# Substitutions in a minibinder against an immunity 22 family protein

The target was an immunity 22 family protein from *Bergeriella denitrificans*.

Target sequence: ENKMDNEKISIWISEYISYEEQKLLFIPSNDNRVKFLSDFEISTDDFFDYDHTIILYGIFEGKPTNLNKVKGIIKDYPQILDCWDEIENKLKENKIKKINYLLAVPDFEYSSKITRSDKLIFVGNFQYTQDFSSILEFLPEHLKNKLK

Starting binder sequence: SLTEEQQMRIYELYKEMQYLADRIRNIRFNIKNLKKEYEETLEELESGSGDDKEELKEKMEELLAEIEMKEERIKELKEELEELAEIVLEIKS

Modelled complex:
Amino acid sequence: ENKMDNEKISIWISEYISYEEQKLLFIPSNDNRVKFLSDFEISTDDFFDYDHTIILYGIFEGKPTNLNKVKGIIKDYPQILDCWDEIENKLKENKIKKINYLLAVPDFEYSSKITRSDKLIFVGNFQYTQDFSSILEFLPEHLKNKLK
Amino acid sequence: SLTEEQQMRIYELYKEMQYLADRIRNIRFNIKNLKKEYEETLEELESGSGDDKEELKEKMEELLAEIEMKEERIKELKEELEELAEIVLEIKS
Repeated sequence: ENKMDNEKISIWISEYISYEEQKLLFIPSNDNRVKFLSDFEISTDDFFDYDHTIILYGIFEGKPTNLNKVKGIIKDYPQILDCWDEIENKLKENKIKKINYLLAVPDFEYSSKITRSDKLIFVGNFQYTQDFSSILEFLPEHLKNKLK
Repeated sequence: SLTEEQQMRIYELYKEMQYLADRIRNIRFNIKNLKKEYEETLEELESGSGDDKEELKEKMEELLAEIEMKEERIKELKEELEELAEIVLEIKS
């Protein structure tokens, strides 16, 4: 199959969610399913790893942020940045002007019918061109040089 | 002269490393915000009327515990990132 084609990503946002509320999304229930998966009826076996999600909340400082300023804030997240213009257009179509939360699930295509639950809104499925440059930031120098 | 299977494996490892880096970056922003909240709570405690001091102290203890936990989580994620980098290099050798 063709390598390095566009990668898939699913996007949710919130216009406003509190610090406590966003923490609750990923607290396991009695059956060890997190609230996010249950709310959106995401079928998971042992392989859905919520650690693969990109959760942007701290970068917004908990404050609703105008869409026209989000692109500059997310510059270090290439998967989201690459498709941000499409995401923004979908948000504008739905009359959403500000967000304080963004959840992205790379390598995933959400297929359930639920588009809203509690404070979260499913925006859509998008595609992006992969850019791995961001993995170097947290590596020690000797590994950075070998991987370049 | 990497095989197609080796190239695919390296690509998947890079994706896992990218997830780790994204998570580390996000946690750093969360820590920054928690530290700001700690400082604001401290200012409130030092200037307060005194009727909420015990509650403010308890909040500060909770903030410090959460910060410490997140700092430890970053350390764990960095170790995983380095481990994956070593695997990539081993495949390339």

All structures and binding outcomes described here were predicted computationally, and none was measured.

## The first helix along target D51 to I59

In step 1, F29E scored below the starting design, which remained the parent. Binder F29 had rested against target G58 and I59. The glutamate stayed against both and hydrogen-bonded to their backbone, but farther along the helix, binder E16 and Q18 lost their hydrogen bonds to target H52 and Q79, respectively. These distant losses may have outweighed the local gain.

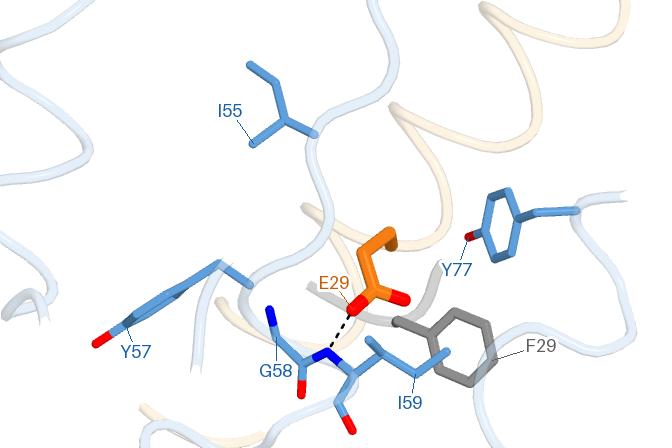
F29E near target G58, I59 and Y77, with the old side chain in gray, the new one in orange and target residues in blue. Each close-up shows one of several predicted models, with close polar atoms joined by dashes; the description keeps to bonds found in a majority of the models.

Step 2, R23N, left predicted affinity about the same and was not kept. Binder R23 had lain against target D51 and formed a salt bridge with it, whereas the shorter, neutral asparagine hydrogen-bonded to that residue's backbone. The charge pair therefore appeared replaceable.

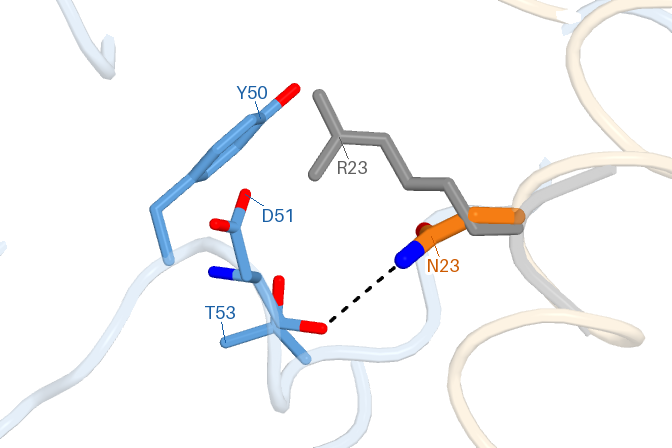
R23N beside target Y50, D51 and T53.

## The second helix near target L143

With E86D in step 3, the design scored level with the parent, which was retained. Both acids at binder position 86 only grazed target L143, so shortening the side chain probably had little to disturb.

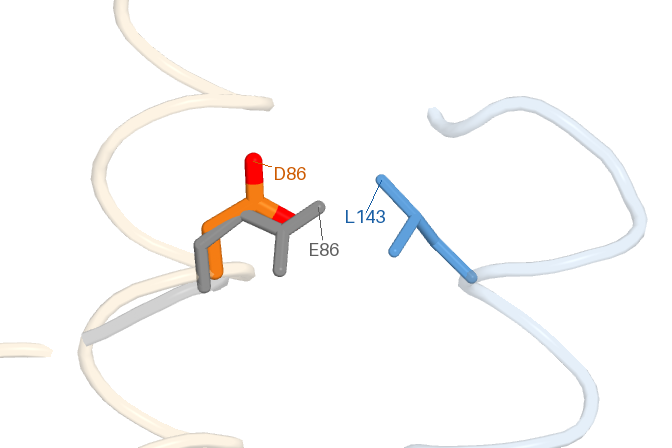
E86D next to target L143.

Step 4 introduced E82K, which made no appreciable difference to predicted binding and was set aside. Binder E82 had sat against target P140 and L143, while the lysine merely brushed target L139 and L143. Binder E86 settled against target L143, perhaps compensating for the looser fit.

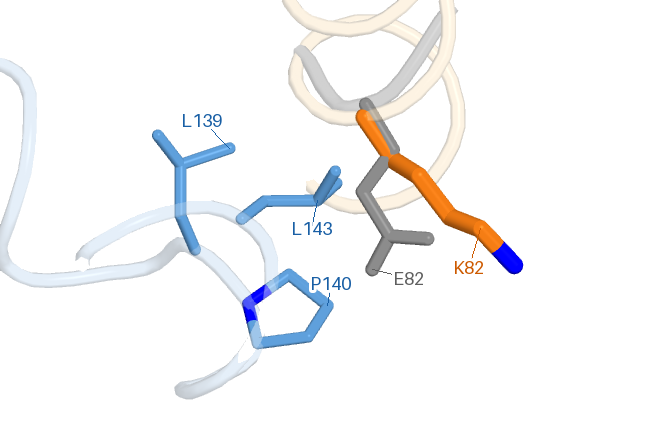
E82K with target L139, P140 and L143.

## The central face of the first helix and its flanks

Predicted affinity decreased sharply with R25Y in step 5, and the parent stood. Binder R25 had linked separate parts of the target, hydrogen-bonding to the backbone of D76, forming a salt bridge with E137 and lying along D76, Y77 and F138. The tyrosine contacted target S134, E137 and F138 and hydrogen-bonded to E137, but no longer engaged D76 or Y77. A rigid, neutral ring apparently could not replace a long, positive side chain between these acidic residues.

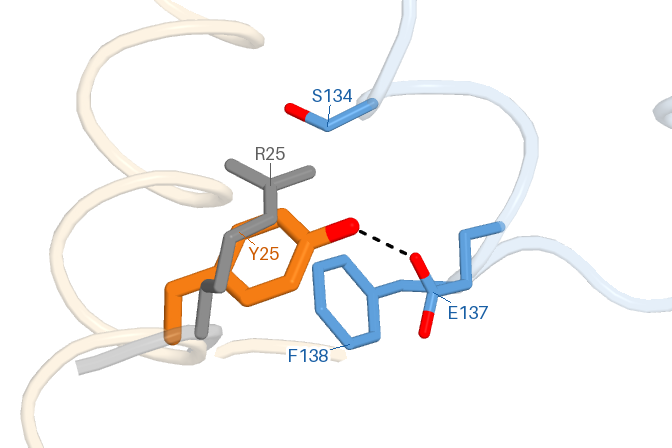
R25Y near target S134, E137 and F138, with the old binder laid onto the new pose.

In step 6, R23K scored about the same as the parent and was not adopted. The lysine remained against target D51, exchanging the arginine's salt bridge for hydrogen bonds to the backbone of target D51 and T53. As with asparagine, a polar contact with the main chain seemed sufficient.

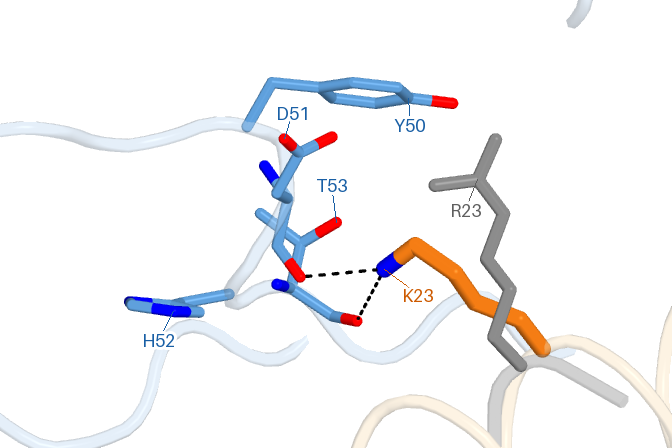
R23K alongside target Y50, D51, H52 and T53.

Step 7, L34K, gave weaker predicted binding and was discarded. Binder L34 had leaned on target Y19, whereas the lysine found no stable partner. The binder also shifted on the target, and its distant Y11 lost contact with target E7, Q130 and F132. The nonpolar leucine may have helped seat the helix, although the shift made a local cause hard to establish.

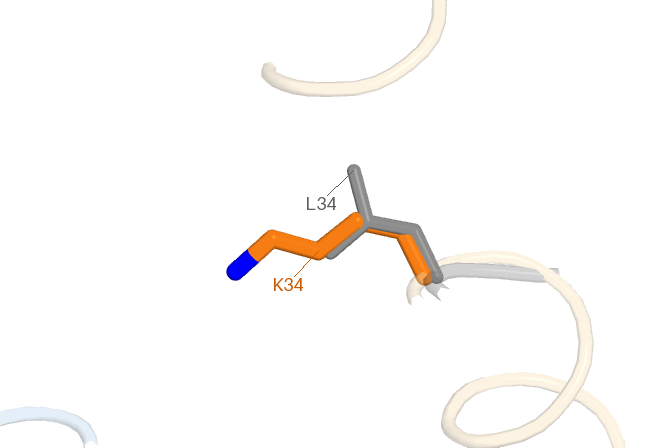
L34K with the old binder laid onto the new pose and no target residue close enough to be drawn.

E16L, in step 8, scored below the parent and was dropped. Binder E16 had hydrogen-bonded to target H52, which a leucine side chain cannot do, and L16 made no lasting target contact. The pose moved, again separating binder Y11 from target E7, Q130 and F132. New interactions, including a salt bridge from binder R23 to target D49, apparently did not compensate.

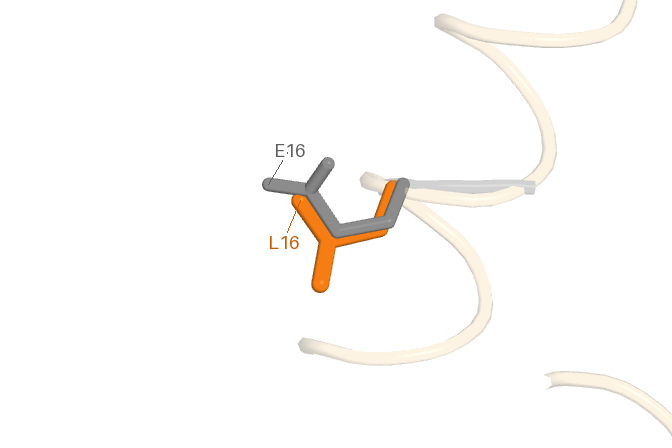
E16L with the old binder superimposed on the new pose and no target residue near enough to show.

In step 9, predicted affinity decreased with R25H, so the arginine stayed. The histidine kept contact with target Y77 and F138, but lost target D76 and made a hydrogen bond to target E137 in place of the salt bridge. Binder Q18 also lost its hydrogen bonds to target Q79, Q130 and D131. Together with R25Y, this suggested that the site favored the reach and charge of arginine.

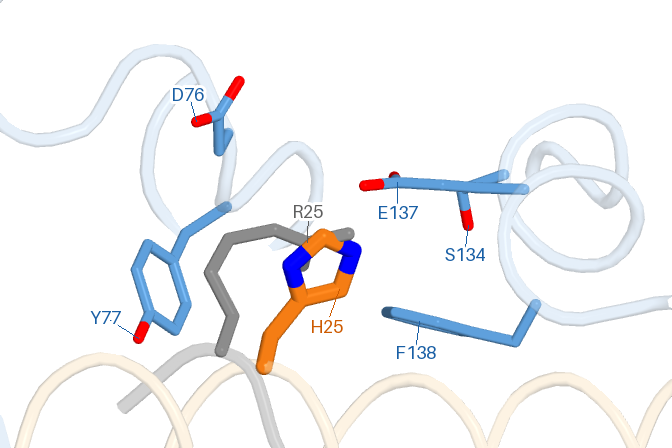
R25H among target D76, Y77, S134, E137 and F138.

Step 10, N33E, left predicted binding essentially unchanged and was not carried forward. Binder N33 had touched target G58 and hydrogen-bonded to its backbone. The glutamate gave up that bond and lay against target G58 and E61. Any benefit of the added contact may have been offset by the lost bond and the nearby negative charge of E61.

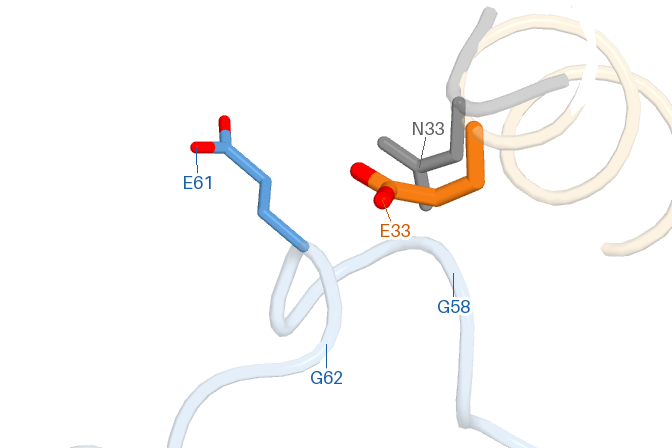
N33E near target G58, E61 and G62.

R23Q in step 11 scored on a par with the parent, which remained in place. The glutamine replaced the salt bridge to target D51 with a hydrogen bond to its backbone. Asparagine, lysine and glutamine had thus all been tolerated at binder position 23, with no evident advantage.

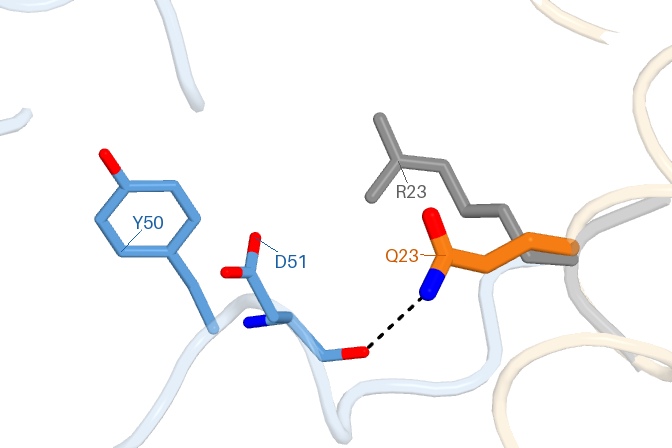
R23Q beside target Y50 and D51.

## The surfaces around target F138 and Y57

In step 12, A21Q increased predicted affinity and became part of the parent. Binder A21, on the first helix, had contacted only target F138. The glutamine preserved that contact, extended to target I135 and hydrogen-bonded to the backbone of target I135 and E137. Its length and amide group probably allowed it to engage main-chain groups of this loop that a methyl group could not use.

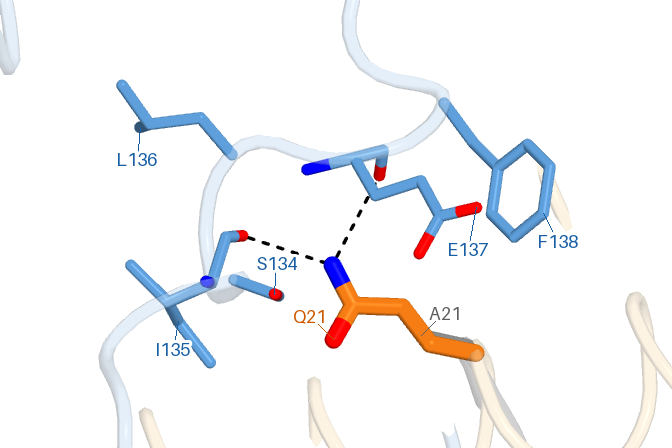
A21Q against target S134, I135, L136, E137 and F138.

Step 13 added N33Y, and predicted binding was stronger, making A21Q+N33Y the parent. Binder N33 had offered a hydrogen bond to the backbone of target G58. The tyrosine lost it but spread across target Y19, Y57, E61 and G62. Because glutamate had reached target E61 without benefit, the gain plausibly came from a broad, uncharged ring that also met the target's tyrosines.

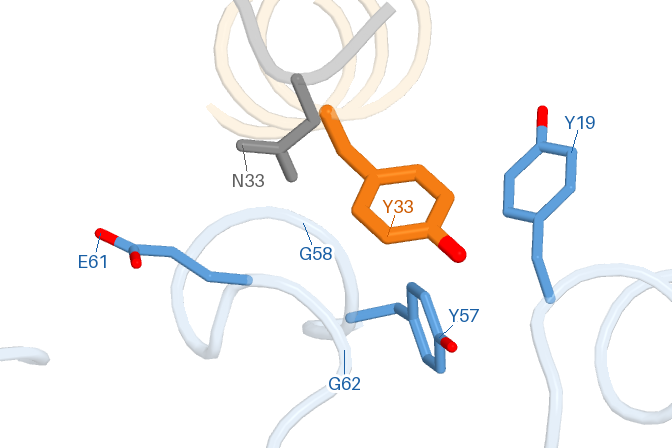
N33Y with target Y19, Y57, G58, E61 and G62.

In step 14, F29E scored about the same as this parent and was not retained. Like the phenylalanine, the glutamate rested on target G58 and I59, and it now hydrogen-bonded to target Y77. The bonds that binder E16 and Q18 had lost in step 1 survived here, which may explain why the same substitution was tolerated in this background.

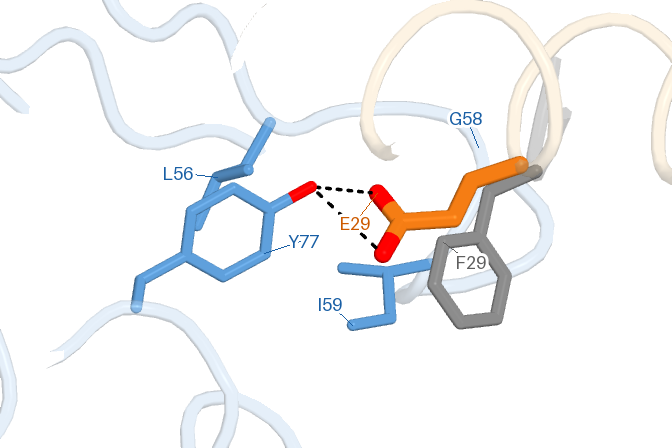
F29E near target L56, G58, I59 and Y77.

Predicted affinity held steady with I24V in step 15, and the parent was kept. Both isoleucine and valine at binder position 24 contacted target F138, suggesting that the smaller branched side chain supplied enough nonpolar surface for the ring.

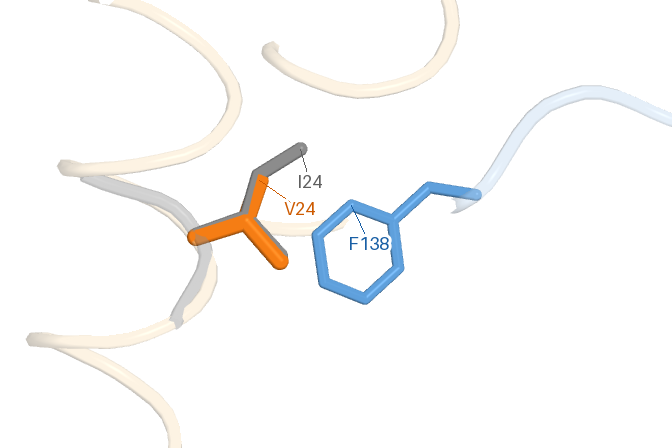
I24V beside target F138.

## The complete interface

The best design was A21Q+N33Y. It scored far above the starting design, and its interface was predicted with confidence.

Final binder sequence: SLTEEQQMRIYELYKEMQYLQDRIRNIRFNIKYLKKEYEETLEELESGSGDDKEELKEKMEELLAEIEMKEERIKELKEELEELAEIVLEIKS

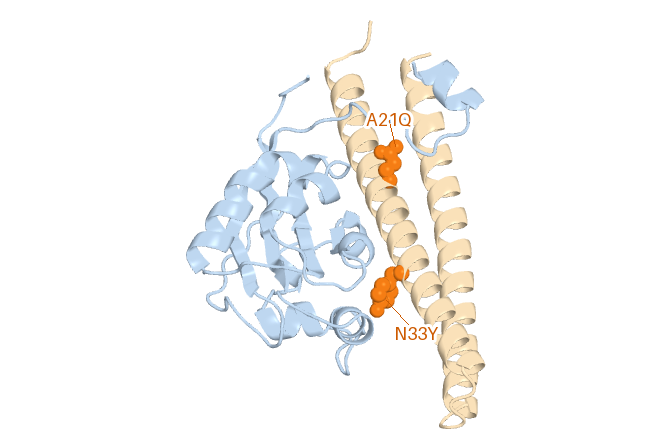
The final complex, with the target in pale blue, the binder in pale orange and the A21Q and N33Y side chains as orange spheres.

The predictions favored a first helix that combined polar contacts to the target's loops with close packing against its aromatic residues. At binder position 25 they preferred arginine, whose long, positive side chain spanned target D76 and E137. They favored glutamine at position 21, reaching the backbone near target F138, and tyrosine at position 33, against target Y19 and Y57. They also supported retaining a hydrogen-bonding E16 opposite target H52 and a nonpolar L34 against target Y19.

Binder Y11, Y14, K15 and Q18 surrounded target F132, while binder L81, A85, V88 and L89 covered target F138, L139 and L147. These positions were never varied, so their importance was inferred from contacts alone. Binder positions 23, 24, 82 and 86 accepted the substitutions tried without a predicted gain. The predictions argued against tyrosine or histidine at position 25, leucine at 16 and lysine at 34, and glutamate at 29 was unfavorable or neutral depending on the parent.